Q: The target is UPF0102 protein Glo7428_4770, from Cyanophyceae.

Target sequence: MTNPPASYYPDIGVLGEDLVAQWLQLQGCKILHRRWRCRWGELDIVAQQEATTPFVTFVEVKTRSSGNWDEGGLLSLTPQKQAKLYRAATFYLTQYPDLSAYPCRFDVALVYCQRLNTHSPPPINKPAIFESLALQVRNTQFKLLLQDYIPAAFEFYSQF

Starting binder sequence: DEEYEYTFPVPGYNSPRVRAYLRTLGLDEEPVLGEFDGREAYVYENDNRTVYIYKDDDGRSWLVLIERRR

Folding the sequences together gives this model.
């Protein structure tokens, strides 16, 4: 039995998380975990800022492939979703107690993803030349843009 | 092999933070001047990655990471 062909798409949520992880590393964060699961939910990215005032952030990554963000970019973080994220984060800290001394917060990253599945124009009648040019053509299938990053999008209450 | 293009804002090509990040990618050599989408850009490249850093019309700096995956 063979695996399905490459016709199914990569999860654009995973690609958005890849982008945000790269950007967080540029910001000086250490990526502690990605897609960390427990019985109460999943944490997209757990990162630690190791600057003068270190903290732990739980980053929810929201990726869209079309249109502008409506107000639902942040509004899709319903109270129910926030409660699940809080429970998952609280449990995470029980598993990694060295981190529990740091301030914690929840951040939201908004990512736009453009799928580039349009084929190139048909080659002109020069296959050998086109084959050489194809080796030089950029083979980008997805473009992703970090559209917004919202620090402390909702509060983490474990210190209160 | 597939390529994924990630674009995000950065302080600028000569920022210590940007240089430190590029070093983690194995891109610690001096950039060459090049072009991305018709704009002058600083270009960093190794076998697995190409990075462009350019300024937009508003003077904001952007990093484009092109990552090649199997």
């Amino acid at each position: 039995m063979t695996n399905p062909p490459a016709s199914y798409y990569p999860d654009i949520g995973v690609l958005g998380e890849d982008l945000v992880a790269q950007w967080l590393q540029l910001q000086g964060c250490k990526i502690l975990h990605r897609r960390w699961r427990c019985r109460w939910g999943e944490l997209d990215i757990v990162a630690q800022q190791e600057a003068t005032t270190p903290f732990v952030t739980f980053v929810e990554v929201k990726t869209r492939s079309s249109g502008n963000w409506d107000e639902g970019g942040l509004l899709s973080l319903t109270p129910q979703k926030q409660a699940k994220l809080y429970r998952a984060a609280t449990f995470y800290l029980t598993q990694y107690p060295d981190l529990s001394a740091y301030p914690c917060r929840f951040d939201v990253a908004l990512v736009y993803c453009q799928r580039l599945n349009t084929h190139s124009p048909p080659p002109i009648n020069k296959p050998a030349i086109f084959e050489s040019l194809a080796l030089q053509v950029r083979n980008t299938q997805f473009k992703l843009l970090l559209q917004d990053y919202i620090p402390a999008a909702f509060e983490f209450y474990s210190q209160f | 092999d597939e390529e994924y293009e990630y674009t995000f804002p950065v302080p600028g090509y000569n920022s210590p933070r940007v240089r430190a990040y590029l070093r983690t990618l194995g891109l610690d050599e001096e950039p060459v001047l090049g072009e991305f989408d018709g704009r002058e850009a600083y270009v960093y490249e190794n076998d697995n990655r190409t990075v462009y850093i350019y300024k937009d019309d508003d003077g904001r700096s952007w990093l484009v990471l092109i990552e090649r995956r199997r």

A: Every structure and every effect on binding described here is predicted by computation, not measured.

Q: What does Arg17Gln do in the binder's first helix?

A: This mutant ranks better and becomes the parent. Arg17 lies against the target's Leu26 and Gln27, whereas the shorter, neutral glutamine only grazes Leu26. Removing a charge beside a hydrophobic residue may help, though the contacts alone do not explain the gain.

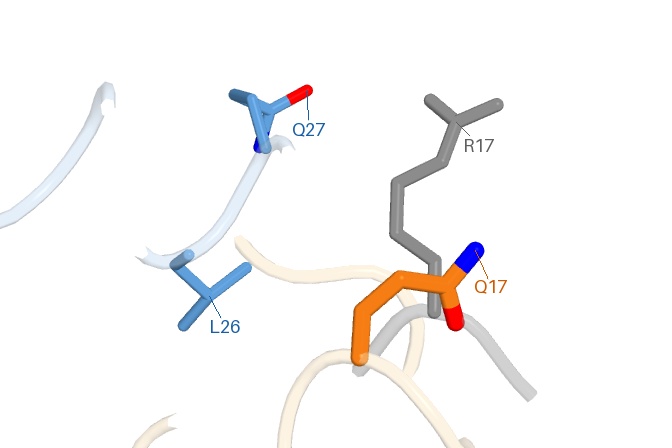
Binder Arg17Gln near target Leu26 and Gln27, with the old side chain gray, the new one orange and target residues blue. Here and below, any dashes link polar atoms that lie close in one sampled model; the text follows the consensus of the predictions, so the two can differ.

Q: And Val10Leu, in the loop after the binder's first strand?

A: It comes out behind the parent in the prediction. Both side chains rest on target Leu26, and the binder's Phe8 and Pro11 now lean on that residue too. More contact is not necessarily better: the longer leucine may sit less comfortably in this loop.

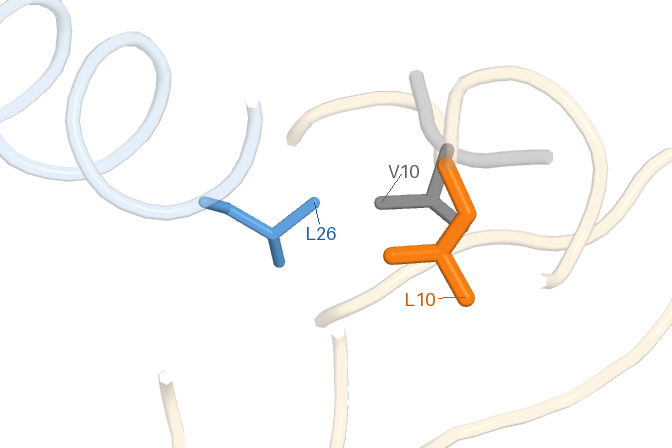
Binder Val10Leu beside target Leu26.

Q: How does Glu5Arg in the first strand fare together with Leu25Tyr in the first helix?

A: The pair ranks far lower, and the binder docks differently. Glu5 forms backbone hydrogen bonds with the target strand at Phe142 and Leu144 and lies alongside Lys143; arginine merely brushes target Ala134, Leu135 and Gln136. Leu25 skims target Gln22, while tyrosine hydrogen-bonds to target Gln25. A positive charge facing Lys143 could upset the strand pairing, but either substitution may be responsible.

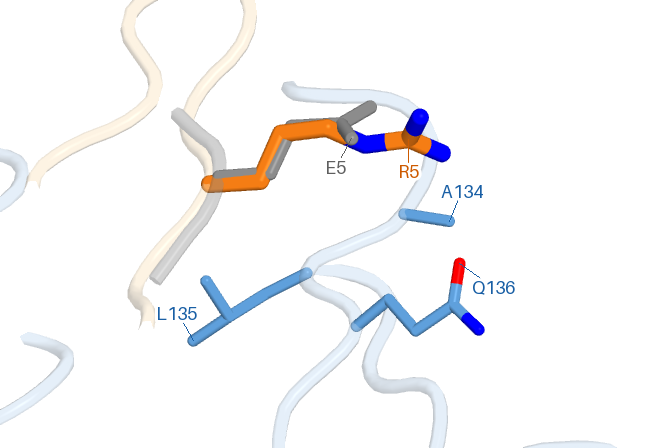
Binder Glu5Arg with target Ala134, Leu135 and Gln136, the old binder laid onto the new pose.

Q: What about Arg69Trp, in the binder's fifth strand?

A: It ranks level with the parent, so arginine stays. The salt bridge to target Asp18 disappears, the binder moves somewhat, and tryptophan settles against target Asn3 and Pro4. Either the new packing compensates or the salt bridge contributes little.

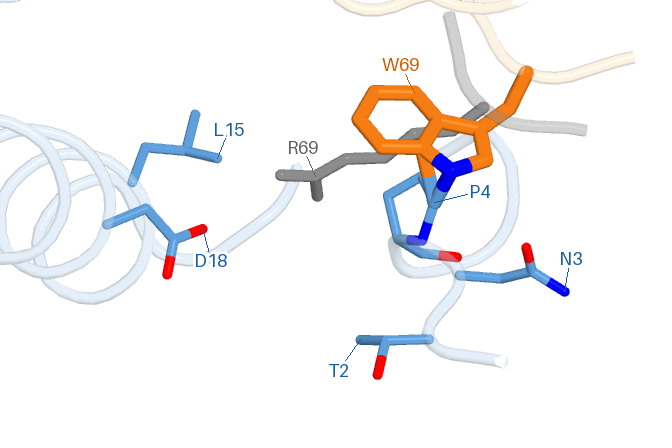
Binder Arg69Trp with target Thr2, Asn3, Pro4, Leu15 and Asp18.

Q: Suppose Phe8Tyr in the first strand is combined with Asp37Ala in a loop?

A: The calculation disfavors this mutant. Tyrosine keeps phenylalanine's contacts with target Leu19, Gln22, Trp23 and Leu146, and alanine reaches target Ile129 where aspartate had no lasting partner. The binder's Tyr6 gains contact with target Gln22, while its Tyr21 loses a hydrogen bond to that residue and meets target Gln25. A hydroxyl may be unwelcome in the largely hydrophobic site around position 8, although the two effects cannot be separated.

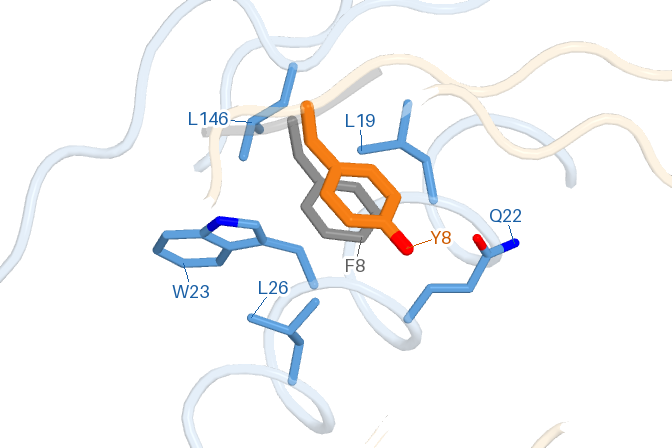
Binder Phe8Tyr among target Leu19, Gln22, Trp23, Leu26 and Leu146.

Q: How about Tyr6Phe, also in the first strand, with Asp37Glu?

A: This combination is superior by the score, and it becomes the parent, with Gln17 retained. Phenylalanine occupies the same place as tyrosine, against target Asp18, Leu19 and Leu144. Glu37, longer than aspartate, just reaches target Lys143. A fully nonpolar ring beside the leucines and an acid near the lysine both make chemical sense, but neither can take the credit alone.

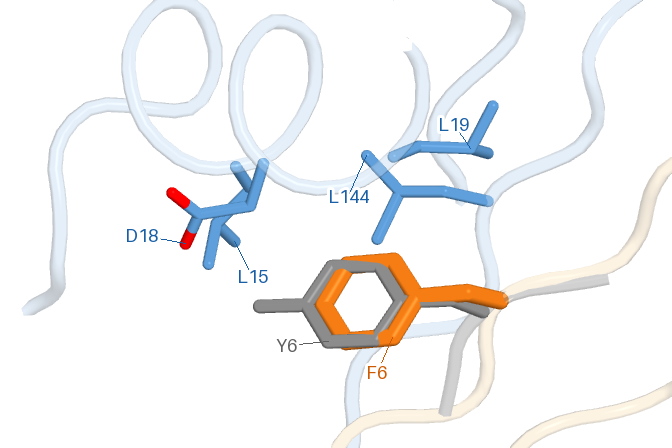
Binder Tyr6Phe with target Leu15, Asp18, Leu19 and Leu144.

Q: What happens with Glu5Ile plus the loop substitution Asp58Glu?

A: The mutant ranks worse than the new parent. Isoleucine preserves the backbone bonds to target Phe142 and Leu144 and touches target Gln141 and Lys143, but cannot make the salt bridge that Glu5 forms with Lys143 in this parent. The binder's Glu3 adds a backbone bond to target Thr140. Position 58 has no persistent target contact in either form, so the missing charge pair is the likelier cause.

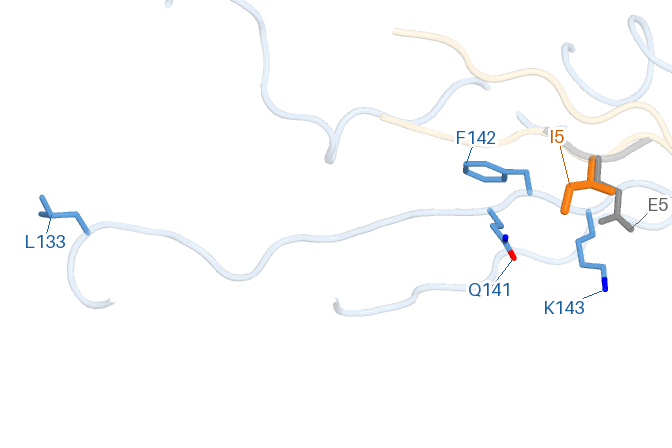
Binder Glu5Ile with target Leu133, Gln141, Phe142 and Lys143.

Q: And Glu2Ile, near the start of the first strand?

A: The prediction shows essentially no difference, and the parent is kept. Glutamate lightly touches target Pro10 and Phe142, while isoleucine sits more firmly against Phe142. Extra hydrophobic contact at this end of the strand seems to add little.

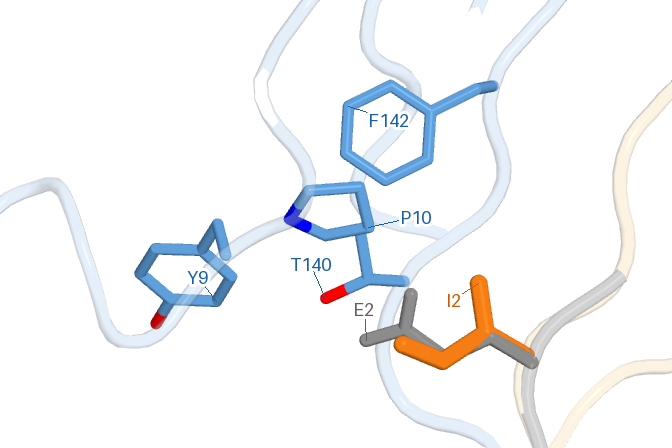
Binder Glu2Ile with target Tyr9, Pro10, Thr140 and Phe142.

Q: What does Arg49Tyr do in the binder's fourth strand?

A: It falls far behind in the prediction. Neither side chain has a sustained contact with the target, yet the binder shifts, its Tyr4 leaving target Phe142 and its Phe8 leaving target Gln22. The effect is presumably indirect, perhaps through the binder's own sheet; the contacts at position 49 offer no explanation.

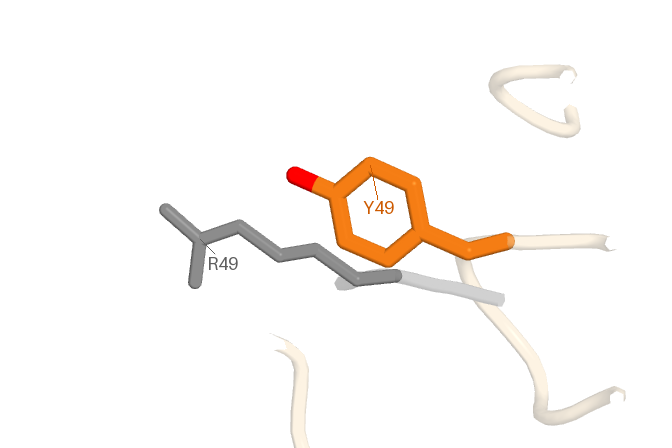
Binder Arg49Tyr, with no target residue close enough to be drawn.

Q: How does Glu5Ile fare alongside Gly12Ser, in the loop after the first strand?

A: This mutant is inferior by the score. Isoleucine again holds the backbone bonds to target Phe142 and Leu144 and lies against Lys143 without a salt bridge. Neither glycine nor serine at position 12 engages the target consistently. Two lower-ranked mutants now share Glu5Ile, which suggests that the acid matters, though both carry a second change.

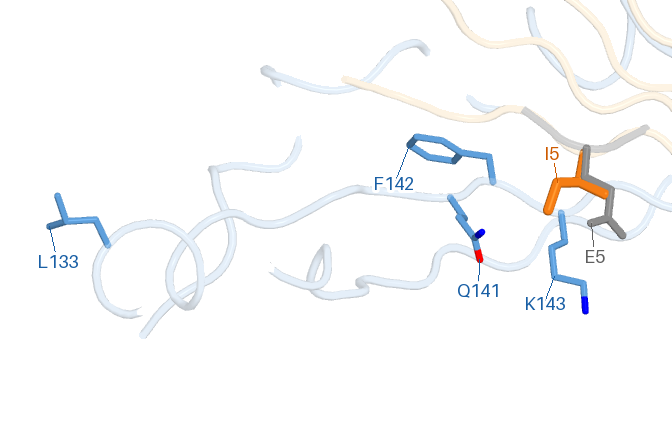
Binder Glu5Ile beside target Leu133, Gln141, Phe142 and Lys143.

Q: What about Pro11Glu in the same loop?

A: It ranks far worse, and the calculation cannot place the binder reliably. Pro11 makes only glancing contact with target Leu26, so its value may lie in restraining the backbone. Glutamate would loosen the loop and bring a charge near a hydrophobic surface, but without a dependable structure that remains an inference.

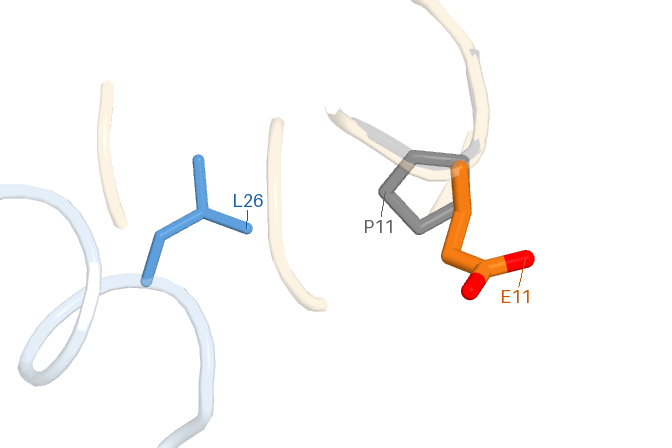
Binder Pro11Glu near target Leu26, the mutant laid onto the parent's pose.

Q: What comes of Glu3Asp and Phe8Leu together in the first strand?

A: They are strongly disfavored by the calculation, and the binder adopts another orientation. Glu3 hydrogen-bonds to target Gln141 and pairs with the backbone of Phe142; aspartate pairs with target Arg138 instead. Phe8 nestles among target Leu19, Gln22, Trp23, Leu26 and Leu146, whereas leucine keeps only Leu26 and picks up target Leu133. Either smaller side chain might let the strand slip.

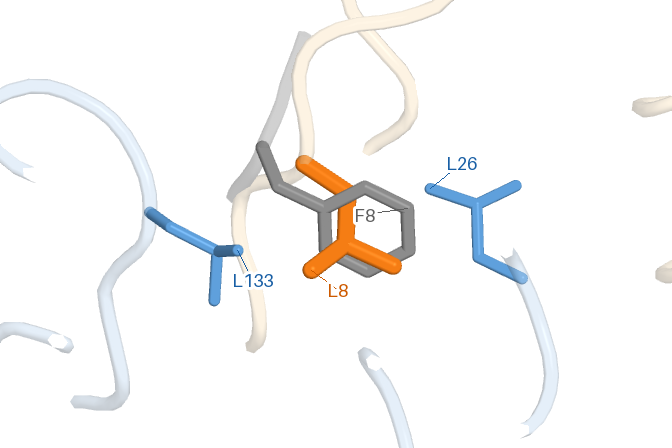
Binder Phe8Leu with target Leu26 and Leu133, the old binder laid onto the new pose.

Q: And Phe8Leu by itself?

A: Alone, it also ranks far lower than the parent. Leucine reaches target Trp23 and Leu26 but not Leu19, Gln22 or Leu146. As the binder shifts, its Thr7 loses a backbone bond to target Leu146, its Pro9 a backbone bond to target Trp23, and its Trp62 the contact with target Leu145. Hydrophobicity is apparently not enough: the broad ring seems to seat the whole end of the strand.

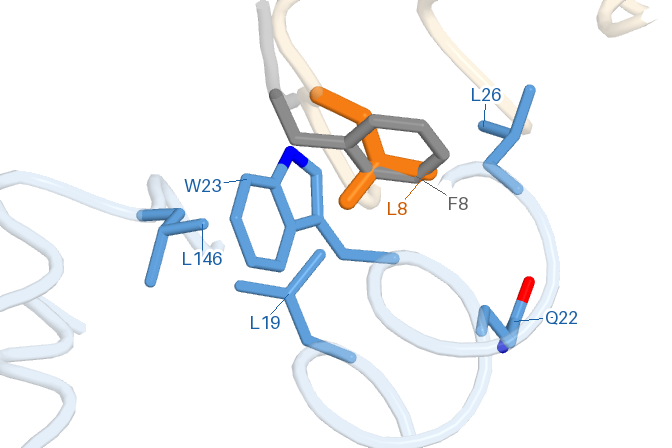
Binder Phe8Leu among target Leu19, Gln22, Trp23, Leu26 and Leu146.

Q: What does Asp58Glu do on its own?

A: The ranking is about unchanged, so aspartate remains. Neither acid makes a regular contact with the target. This strengthens the inference that Glu5Ile caused the drop when the two were combined.

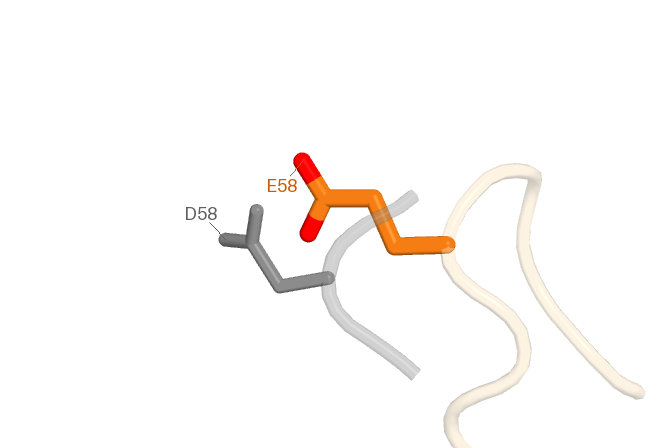
Binder Asp58Glu, with no target residue near enough to be shown.

Q: How about Asp1Glu at the binder's N-terminus with Leu63Ile in its fifth strand?

A: The mutant comes out far behind, with no trustworthy placement on the target. In the parent, Asp1 has no stable target partner and Leu63 only brushes target Leu26. Isoleucine branches closer to the backbone and might disturb the binder's packing, but the contacts neither explain the loss nor assign it to one substitution.

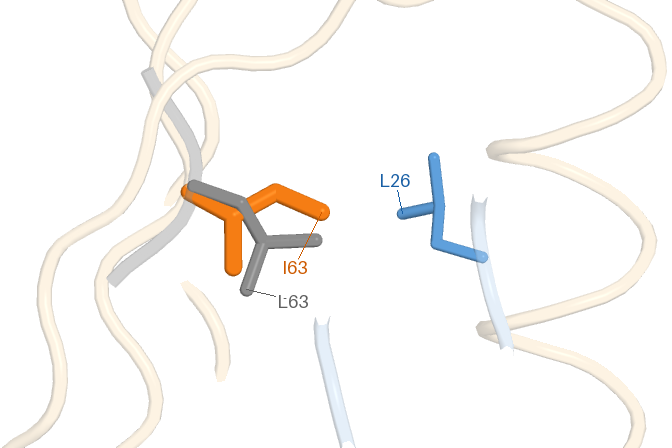
Binder Leu63Ile near target Leu26, the mutant laid onto the parent's pose.

Q: What happens with Val18Trp in the first helix and Glu37Ile?

A: Together they rank much worse. Tryptophan presses against target Leu26, which valine hardly reaches, and isoleucine meets target Gln136 in place of glutamate's light touch on Lys143. The binder moves, bringing its Tyr21 onto target Gln25 and its Trp62 onto target Ile129. The bulky ring may push it out of position, or the lost acid may matter.

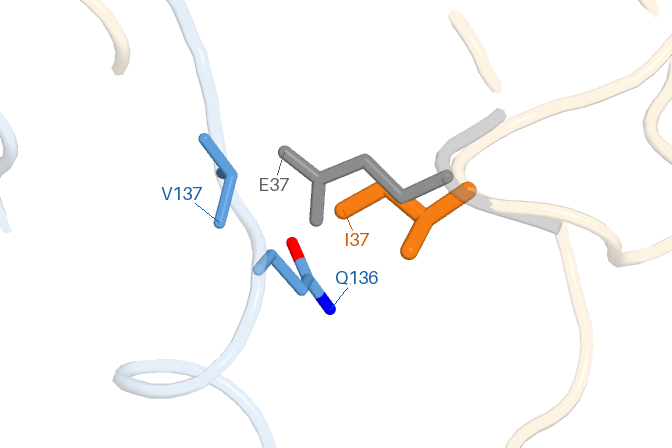
Binder Glu37Ile with target Gln136 and Val137, the old binder laid onto the new pose.

Q: And Phe8Ser?

A: It is far inferior by the score. Serine stays in touch with target Trp23 and Leu146 but loses Leu19, Gln22 and Leu26. The binder's Leu63 closes on target Leu26, while its Phe6 leaves target Asp18, its Tyr21 loses the hydrogen bond to target Gln22, and its Trp62 leaves target Leu145. A small polar group probably leaves the hydrophobic site underfilled.

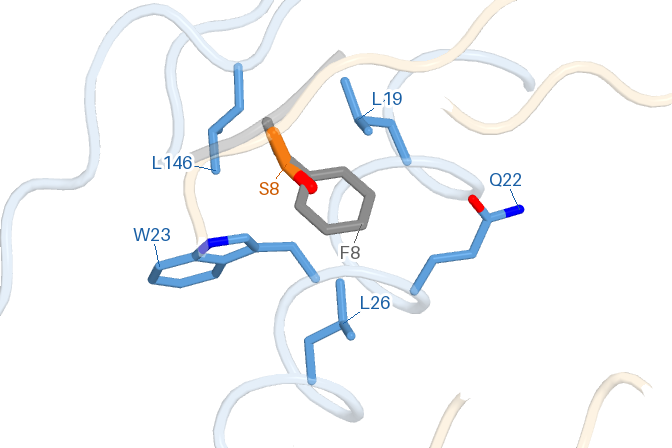
Binder Phe8Ser among target Leu19, Gln22, Trp23, Leu26 and Leu146.

Q: Which design ranks highest overall?

A: The parent carrying Tyr6Phe, Arg17Gln and Asp37Glu, which ranks above the starting binder and has a confidently predicted interface.

Final binder sequence: DEEYEFTFPVPGYNSPQVRAYLRTLGLDEEPVLGEFEGREAYVYENDNRTVYIYKDDDGRSWLVLIERRR

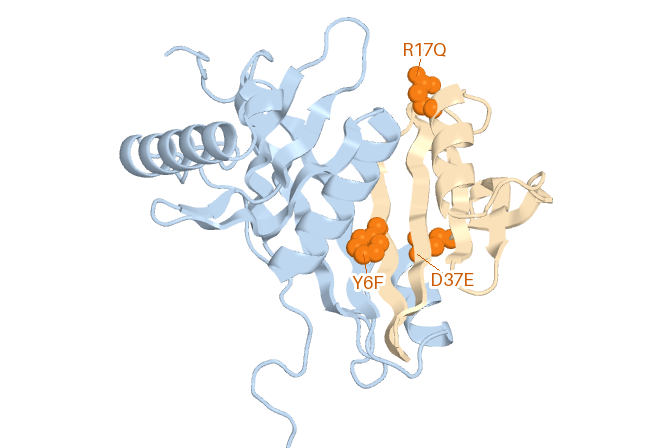
The whole final complex, with the target pale blue, the binder pale orange and side chains that differ from the start as orange spheres.

Q: What does this target want from a binder?

A: The predictions favor a strand whose backbone, at binder positions 3, 5 and 7, pairs with target Phe142, Leu144 and Leu146. Aromatic side chains along it face the target's helix: Tyr4 against Leu15, Phe6 against Leu19, and Phe8 between Leu19, Trp23, Leu26 and Leu146. Position 8 has the clearest preference, with phenylalanine far ahead of leucine or serine. An acid at position 5 appears to suit target Lys143.

Around that strand, the binder's Tyr21 hydrogen-bonds to target Gln22 and its Trp62 covers target Leu145. Near target Leu26, the calculation favors valine at binder position 10, proline at 11 and glutamine at 17. Binder positions 2, 58 and 69 tolerate the substitutions tried. The predictions argue against shrinking Phe8, removing the charge of Glu5, lengthening Val10 or replacing Pro11, and against assuming that a binder residue such as Arg49 is free to change because it does not touch the target.